Reading a minibinder's interface with holo-[acyl-carrier-protein] synthase

The starting design is an 80-residue minibinder that lays its first and third helices across the strands of its target, holo-[acyl-carrier-protein] synthase from a Deltaproteobacteria bacterium. Every structure here is a model, and every statement about binding comes from computation rather than measurement.

Target sequence: MKTSNGVCSTGIDIVYIPRLVKYINDEAFLDRLLTDVEREYIFTKKIPYKHLAGRFAAKEAVMKALGTGWDKGIGWRDIEVINTPDGRPAVRLHSKAKDIVQSKNIFLSISYAKDIAVACAVLEGANELSHSNPCL

Starting design: RRFFSEGMSAREAVDGATDLLLEALSEDVSGGRRISSAEELLRRLRRYARSRNETIRMLARAFLRQFRERGWIDEDDDDQ

Predicted structure:
Amino acid sequence: MKTSNGVCSTGIDIVYIPRLVKYINDEAFLDRLLTDVEREYIFTKKIPYKHLAGRFAAKEAVMKALGTGWDKGIGWRDIEVINTPDGRPAVRLHSKAKDIVQSKNIFLSISYAKDIAVACAVLEGANELSHSNPCL
Amino acid sequence: RRFFSEGMSAREAVDGATDLLLEALSEDVSGGRRISSAEELLRRLRRYARSRNETIRMLARAFLRQFRERGWIDEDDDDQ
């Protein structure tokens, strides 16, 4: 019985939500961190800085799963968090981040309690569960 | 409470992982006194870090690494 389904890597991040309060009106910060779609989404929410913290945690978790760093050709906007109609988060990758992932699957979860936002990401080989390593 | 099972997919495991983090890090989420112990959390994470399910194993090891980097646990991780 194989429990290995080609998991390549994981990433997690934990964010103290009040840390983001001072950034909710910082246009330069928001412009560096968020796509226009993401900015529009969080400002529809009753508590925007909570969802800003969620995006921050999610992007950190995904970056860790990609195994690279922010100053290595991948910006915050290259890891875009979108929400399906039922509210579940998903990841859309752009530019170099998309090239790193190729055909692999990435799964994301974001959760909140009081002052904490947490995010977890898993990168999984997708297309060819062949005799070779699916993460190549 | 069970956050992971051996047959979980990667999609299911990420949800279990965020639930575990919230329970461990927030008393308001749990409400129960049995699972807020840092020692119990570490014991469970070390067990999951030996899971036969690769996704669960890697997530648990990522938790332990993150906790060490934040100074929440000792650097003496006896991941035997």

Along the binder's first helix, Val14, Thr18, Leu21, Leu22 and Leu25 cover a largely nonpolar surface, while Asp15 forms a salt bridge with target Arg88. The third helix runs along the target from Val7 to Ile14. Each design below is compared with the parent sequence, the best so far, which is initially the starting design.

What does T18A do in the middle of the first helix?

Prediction: The design binds more weakly. Binder Thr18 hydrogen-bonds to target Ser109 and Ser111 and rests against Val118, Ala119 and Cys120. Alanine has no hydroxyl and only grazes this patch, so it probably gives up both polar and nonpolar contact.

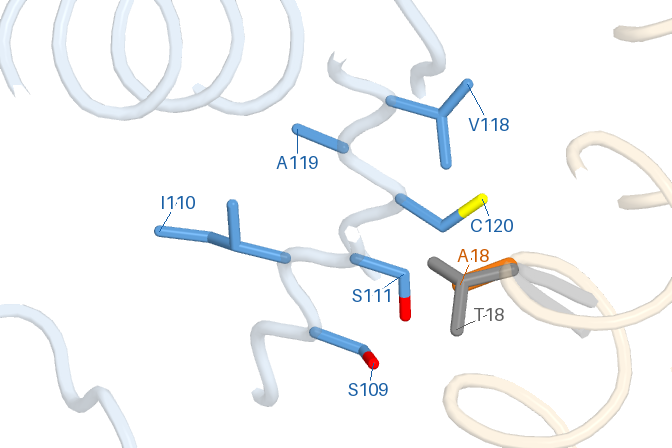
T18A beside target Ser109, Ser111, Val118 and Cys120, with the old side chain gray, the new one orange and target residues blue. Each close-up shows one of several predicted models, with close polar atoms joined by dashes; the text follows the consensus of the predictions, so the two can differ.

How does L25R fare farther along that helix?

Prediction: Affinity is much lower, and the binder has no reliable modelled position. Its Leu25 lies against target Ile14 and Ile116, which plausibly make poor partners for a charged group.

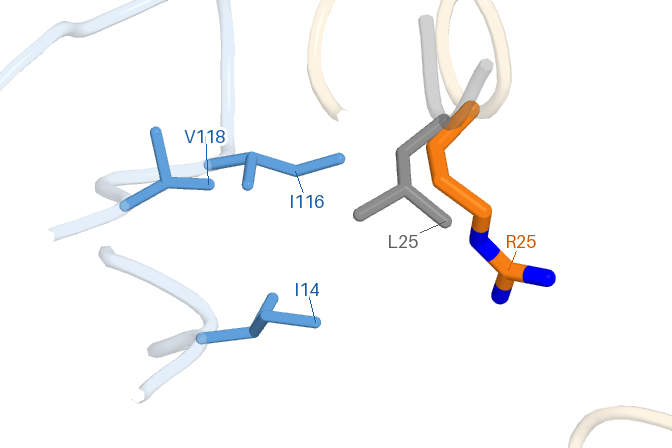
L25R, overlaid on the parent pose, near target Ile14, Ile116 and Val118.

What follows from A17L/R52H/R70H?

Prediction: Binding is far weaker, with no dependable pose. In the parent, binder Ala17 touches target Cys120, Arg70 hydrogen-bonds to the backbone of target Ile14, and loop residue Arg52 has no steady partner. Leucine may crowd the interface, or histidine may fall short of that backbone, but neither is tested alone.

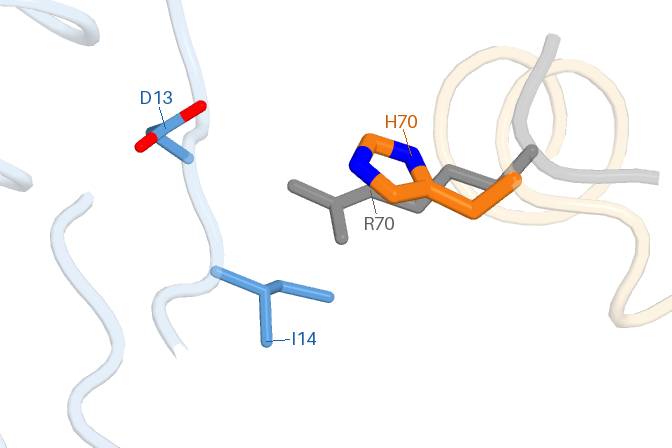
R70H near target Asp13 and Ile14.

What about L22F, an aromatic substitution in the first helix?

Prediction: It impairs binding. Binder Leu22 touches target Ser111, Tyr112, Ala113 and Val118, whereas phenylalanine keeps only Tyr112 and Ala113. Binder Ala62 gains contact with target Ile12, but Thr18 loses its hydrogen bond to target Ser111, suggesting that the ring disturbs the neighboring fit.

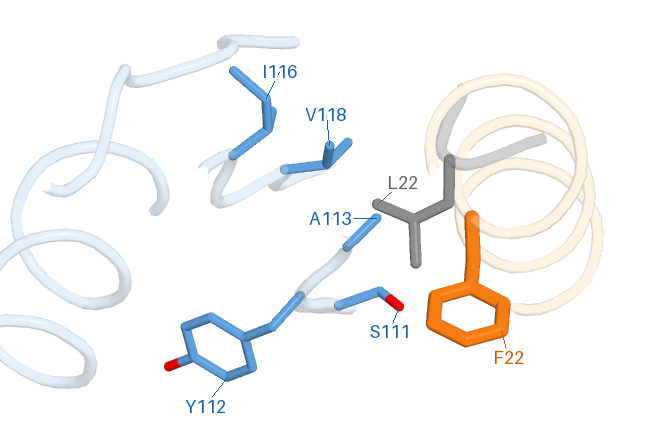
L22F among target Ser111, Tyr112, Ala113 and Val118.

How does A17V/F63Y/R70F compare?

Prediction: Affinity is far lower, and the placement is uncertain. Binder Ala17 and Phe63 both meet target Cys120 in the parent, and Phe63 also touches Ile12. Added bulk and a hydroxyl may be awkward here, and phenylalanine cannot make the side-chain hydrogen bond of binder Arg70.

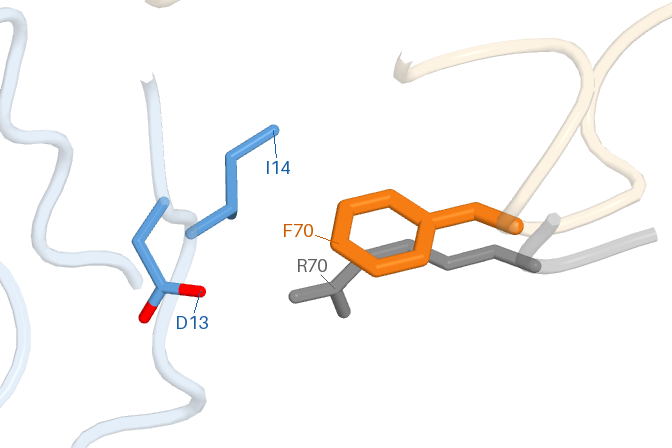
R70F beside target Asp13 and Ile14.

What happens with the aromatic set A10F/R11F/M58Y?

Prediction: The design binds much more weakly and finds no convincing pose. Binder Ala10 and Arg11 originally touch target Phe107, and Met58 touches target Val7 and Ser9. Removing Arg11 could ease repulsion from target Arg88, but the rings together may be too bulky.

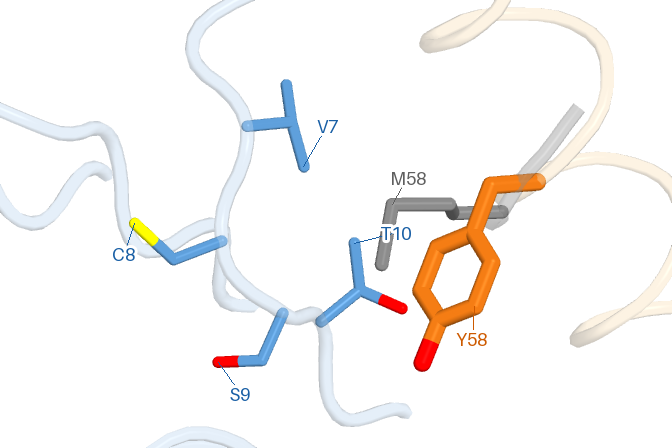
M58Y alongside target Val7, Cys8, Ser9 and Thr10.

And L25F on its own?

Prediction: Binding is about the same, and the parent sequence stays. The ring keeps target Ile14, while contact with target Ile116 passes to binder Leu22. Other small gains and losses appear to balance. Position 25 seems to tolerate a different shape when it remains nonpolar.

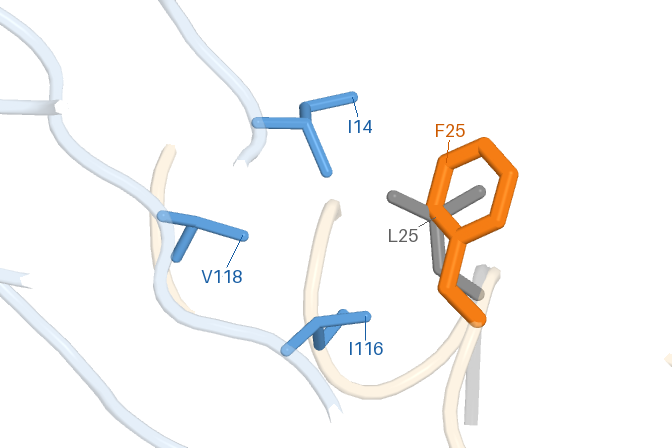
L25F near target Ile14, Ile116 and Val118.

What does A62V do in the third helix?

Prediction: Affinity is lower. Binder Ala62 only brushes target Thr10 and Ile12, and valine presses more fully against Ile12. Binder Arg11 also gains a backbone hydrogen bond to target Arg88. However, binder Val14 loses target Ala121, Leu21 loses target Ile14, and Arg70 loses its hydrogen bond. Filling one gap may shift the binder elsewhere.

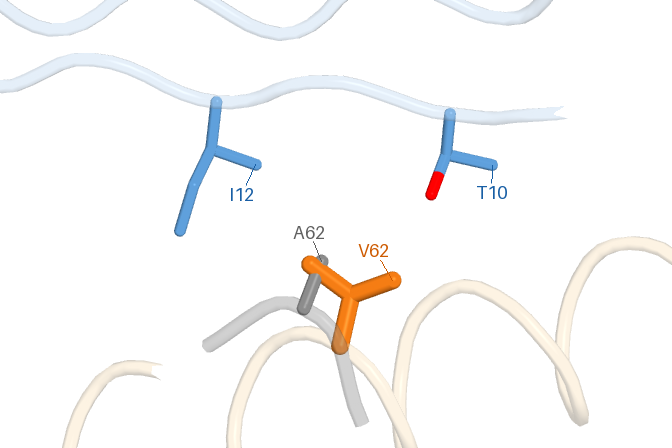
A62V facing target Thr10 and Ile12.

Where does D15Q/E54K/A62R leave the design?

Prediction: It binds more weakly. Binder Lys54 hydrogen-bonds to the backbone of target Val7, and Arg62 reaches target Thr10 and Ile12. Binder Gln15, though, gives up the salt bridge to target Arg88 and the hydrogen bond to Ser109. That loss is a plausible cause, although it is not isolated.

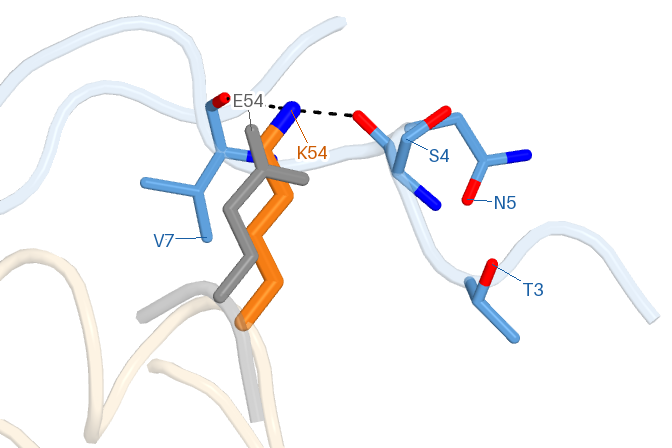
E54K near target Thr3, Ser4, Asn5 and Val7.

What is the effect of T18L?

Prediction: Binding is greatly impaired, with no trustworthy pose. Leucine lacks the hydroxyl that binder Thr18 offers to target Ser109 and Ser111. Since alanine costs less, extra bulk probably adds to the penalty.

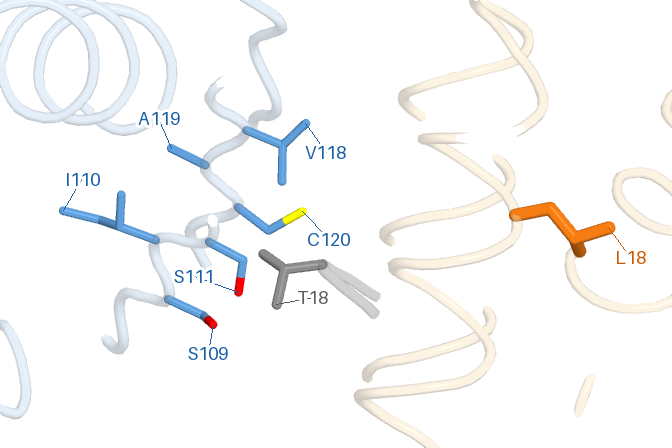
T18L, overlaid on the parent pose, among target Ser109, Ser111, Val118 and Cys120.

How does the binder respond to L21P/R52M/F63L?

Prediction: Affinity is much lower, and the complex is unresolved. In the parent, binder Leu21 covers target Ile14 and Val118, Phe63 covers target Ile12 and Cys120, and Arg52 makes no lasting contact. Proline tends to break helices, making it a likely but unproven cause.

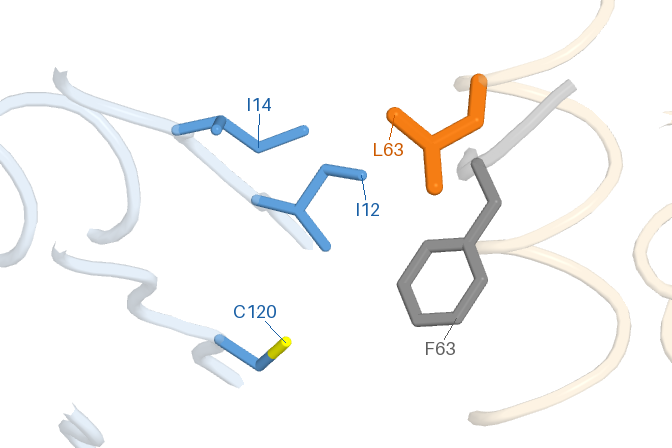
F63L, overlaid on the parent pose, near target Ile12, Ile14 and Cys120.

What comes of R11I/N53S/T55F?

Prediction: Binding is far weaker, without a settled pose. Binder Arg11 originally adjoins target Phe107, loop residue Asn53 has no regular contact, and Thr55 sits against target Val7 and Val122. A ring may not fit beside those valines, though the other substitutions could contribute.

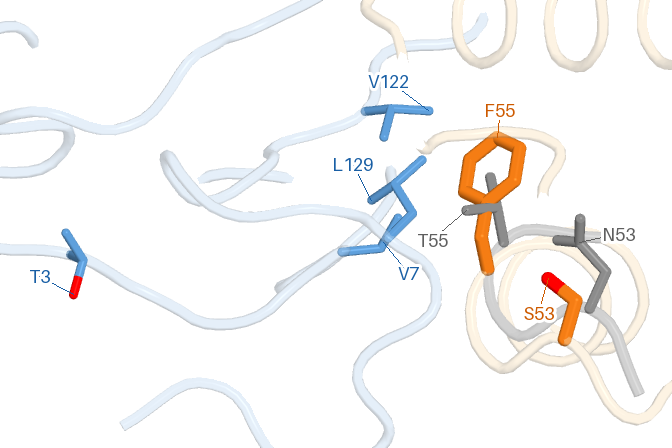
T55F and N53S near target Thr3, Val7, Val122 and Leu129.

Next, what of A10V/L21A/L25K?

Prediction: The design binds much more weakly, and its position is in doubt. Valine adds bulk beside target Phe107, alanine shortens a side chain covering target Ile14 and Val118, and lysine brings charge toward target Ile116. The last echoes L25R, but any of them could matter.

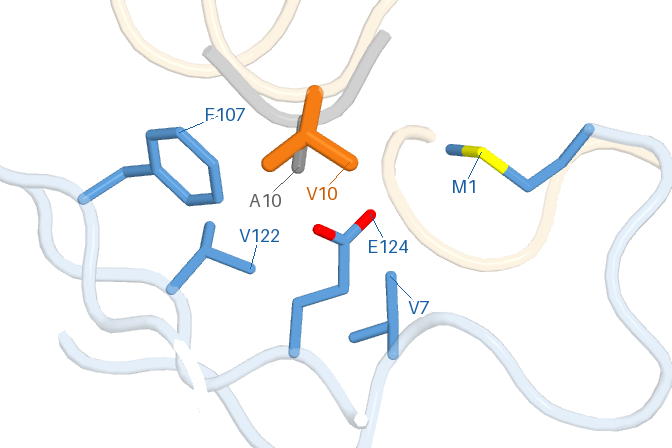
A10V near target Val7, Phe107, Val122 and Glu124.

How does A17W/N53V/F63Y turn out?

Prediction: Affinity is far lower, with no credible placement. Binder Asn53 has no steady contact to lose, but Ala17 and Phe63 both border target Cys120. Every design that enlarges Ala17 fares badly, which is consistent with limited room, although each carries other substitutions.

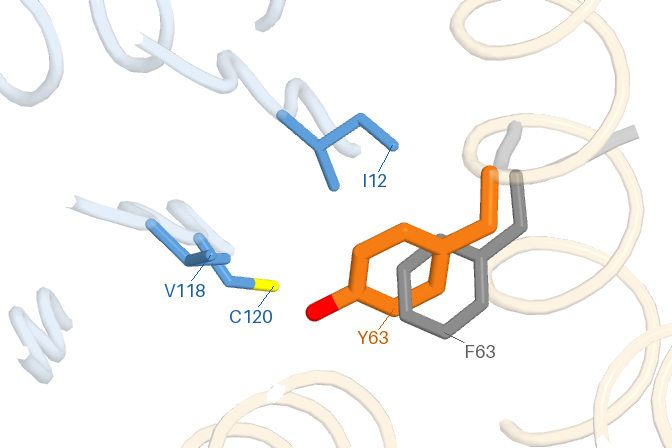
F63Y beside target Ile12, Val118 and Cys120.

What does T55A do near the start of the third helix?

Prediction: It improves binding, and this design becomes the parent sequence. Binder Thr55 touches target Val7 and Val122, while alanine merely skims Val7, so the contacts do not explain the gain. Alanine may favor the helix or avoid placing a hydroxyl against nonpolar groups.

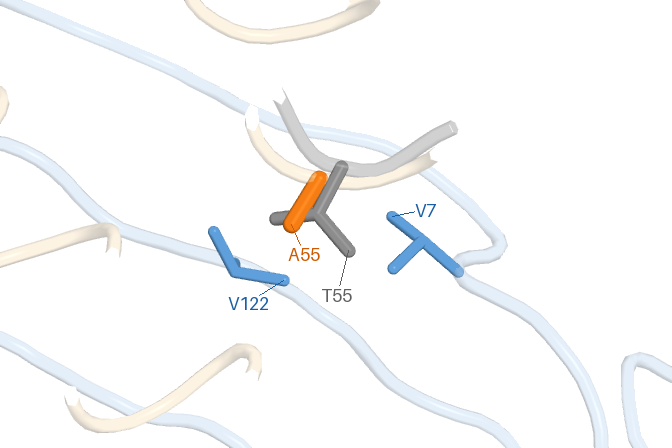
T55A next to target Val7 and Val122.

On this parent, what follows from V14W/L22Y/A55E?

Prediction: Binding is much weaker, and no pose is well supported. Binder Val14 nestles among target Phe107, Ser109, Ala121 and Val122, where tryptophan may not fit. Tyrosine puts a ring at binder position 22 again, and glutamate brings charge near target Val7. Their separate effects are unknown.

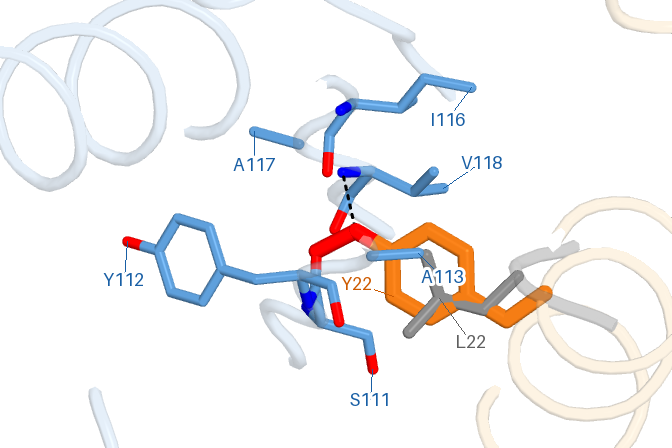
L22Y near target Ser111, Tyr112, Ala113 and Val118.

What about D15N/S26R/L59V?

Prediction: Affinity is far lower, and the model cannot place the binder reliably. In the parent, binder Asp15 hydrogen-bonds to target Ser109, Ser26 lightly touches target Ala113, and Leu59 meets target Thr10 and Val122. Lost negative charge, a bulky arginine or valine's shorter reach could each contribute.

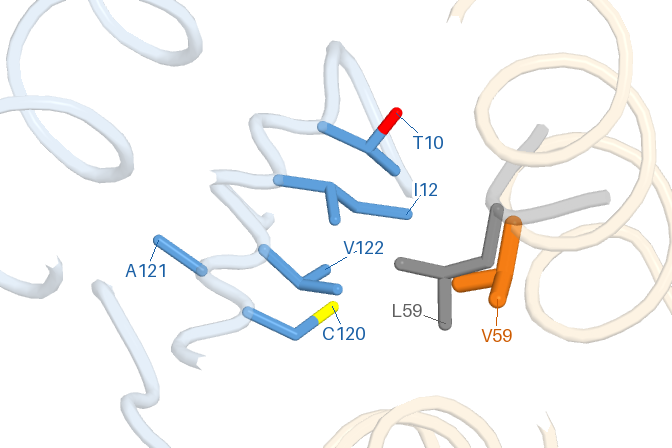
L59V near target Thr10, Ile12, Cys120 and Val122.

How does L25I/E54D/F63M fare?

Prediction: The design binds more tightly and becomes the parent sequence. Binder Ile25 touches target Ile14 and Ile116, where the current parent's leucine reaches only Ile14. Binder Asp54 stays against target Val7 but loses glutamate's hydrogen bond to its backbone. Binder Met63 keeps target Ile12 and releases Cys120, while Leu21 gains Ile12. A better nonpolar fit may explain the gain, but no single substitution can be credited.

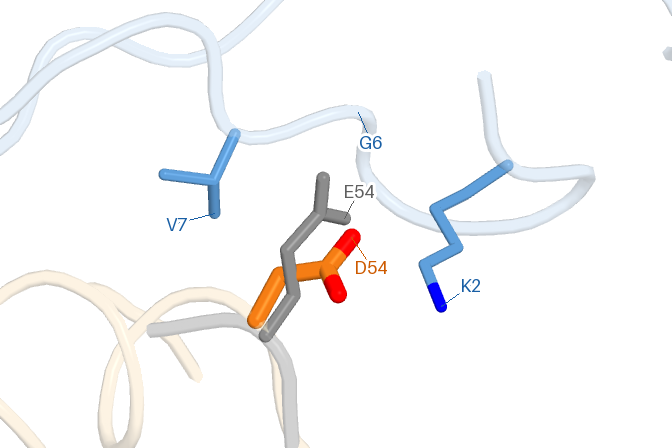
E54D near target Lys2, Gly6 and Val7.

The best design overall carries L25I/E54D/T55A/F63M. It has a confidently modelled interface and is predicted to bind far more tightly than the starting design.

Final design: RRFFSEGMSAREAVDGATDLLLEAISEDVSGGRRISSAEELLRRLRRYARSRNDAIRMLARAMLRQFRERGWIDEDDDDQ

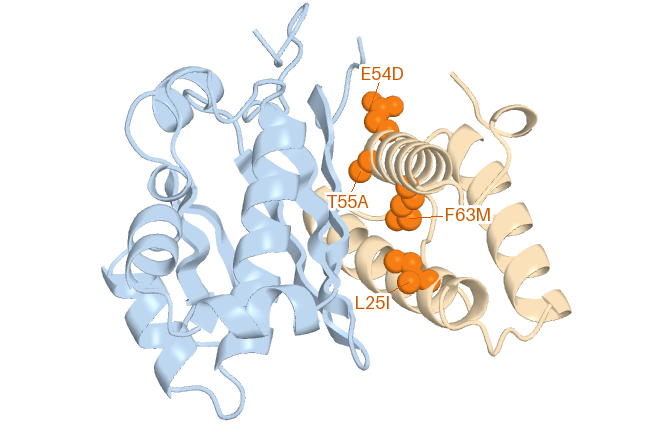
The final complex, with the target pale blue, the binder pale orange and side chains that differ from the start shown as orange spheres.

For this target, the predictions favor moderately sized nonpolar side chains around a small polar anchor. That anchor is binder Thr18, hydrogen-bonded to target Ser109 and Ser111. Nearby, binder Asp15 pairs with target Arg88, though its value is never tested alone. Binder Val14, Leu21, Leu22 and Ile25 cover the strands, with leucine preferred to phenylalanine at 22 and nonpolar character favored at 25.

In the third helix, the predictions favor alanine at binder positions 55 and 62. The best design also has Met58, Leu59 and Met63 against the target's strands, and Arg70 bonded to the backbone of target Ile14. The predictions argue against positive charge at binder position 25, against losing the hydroxyl at 18 and, less certainly, against bulk at 10, 14 and 17 or proline within the first helix.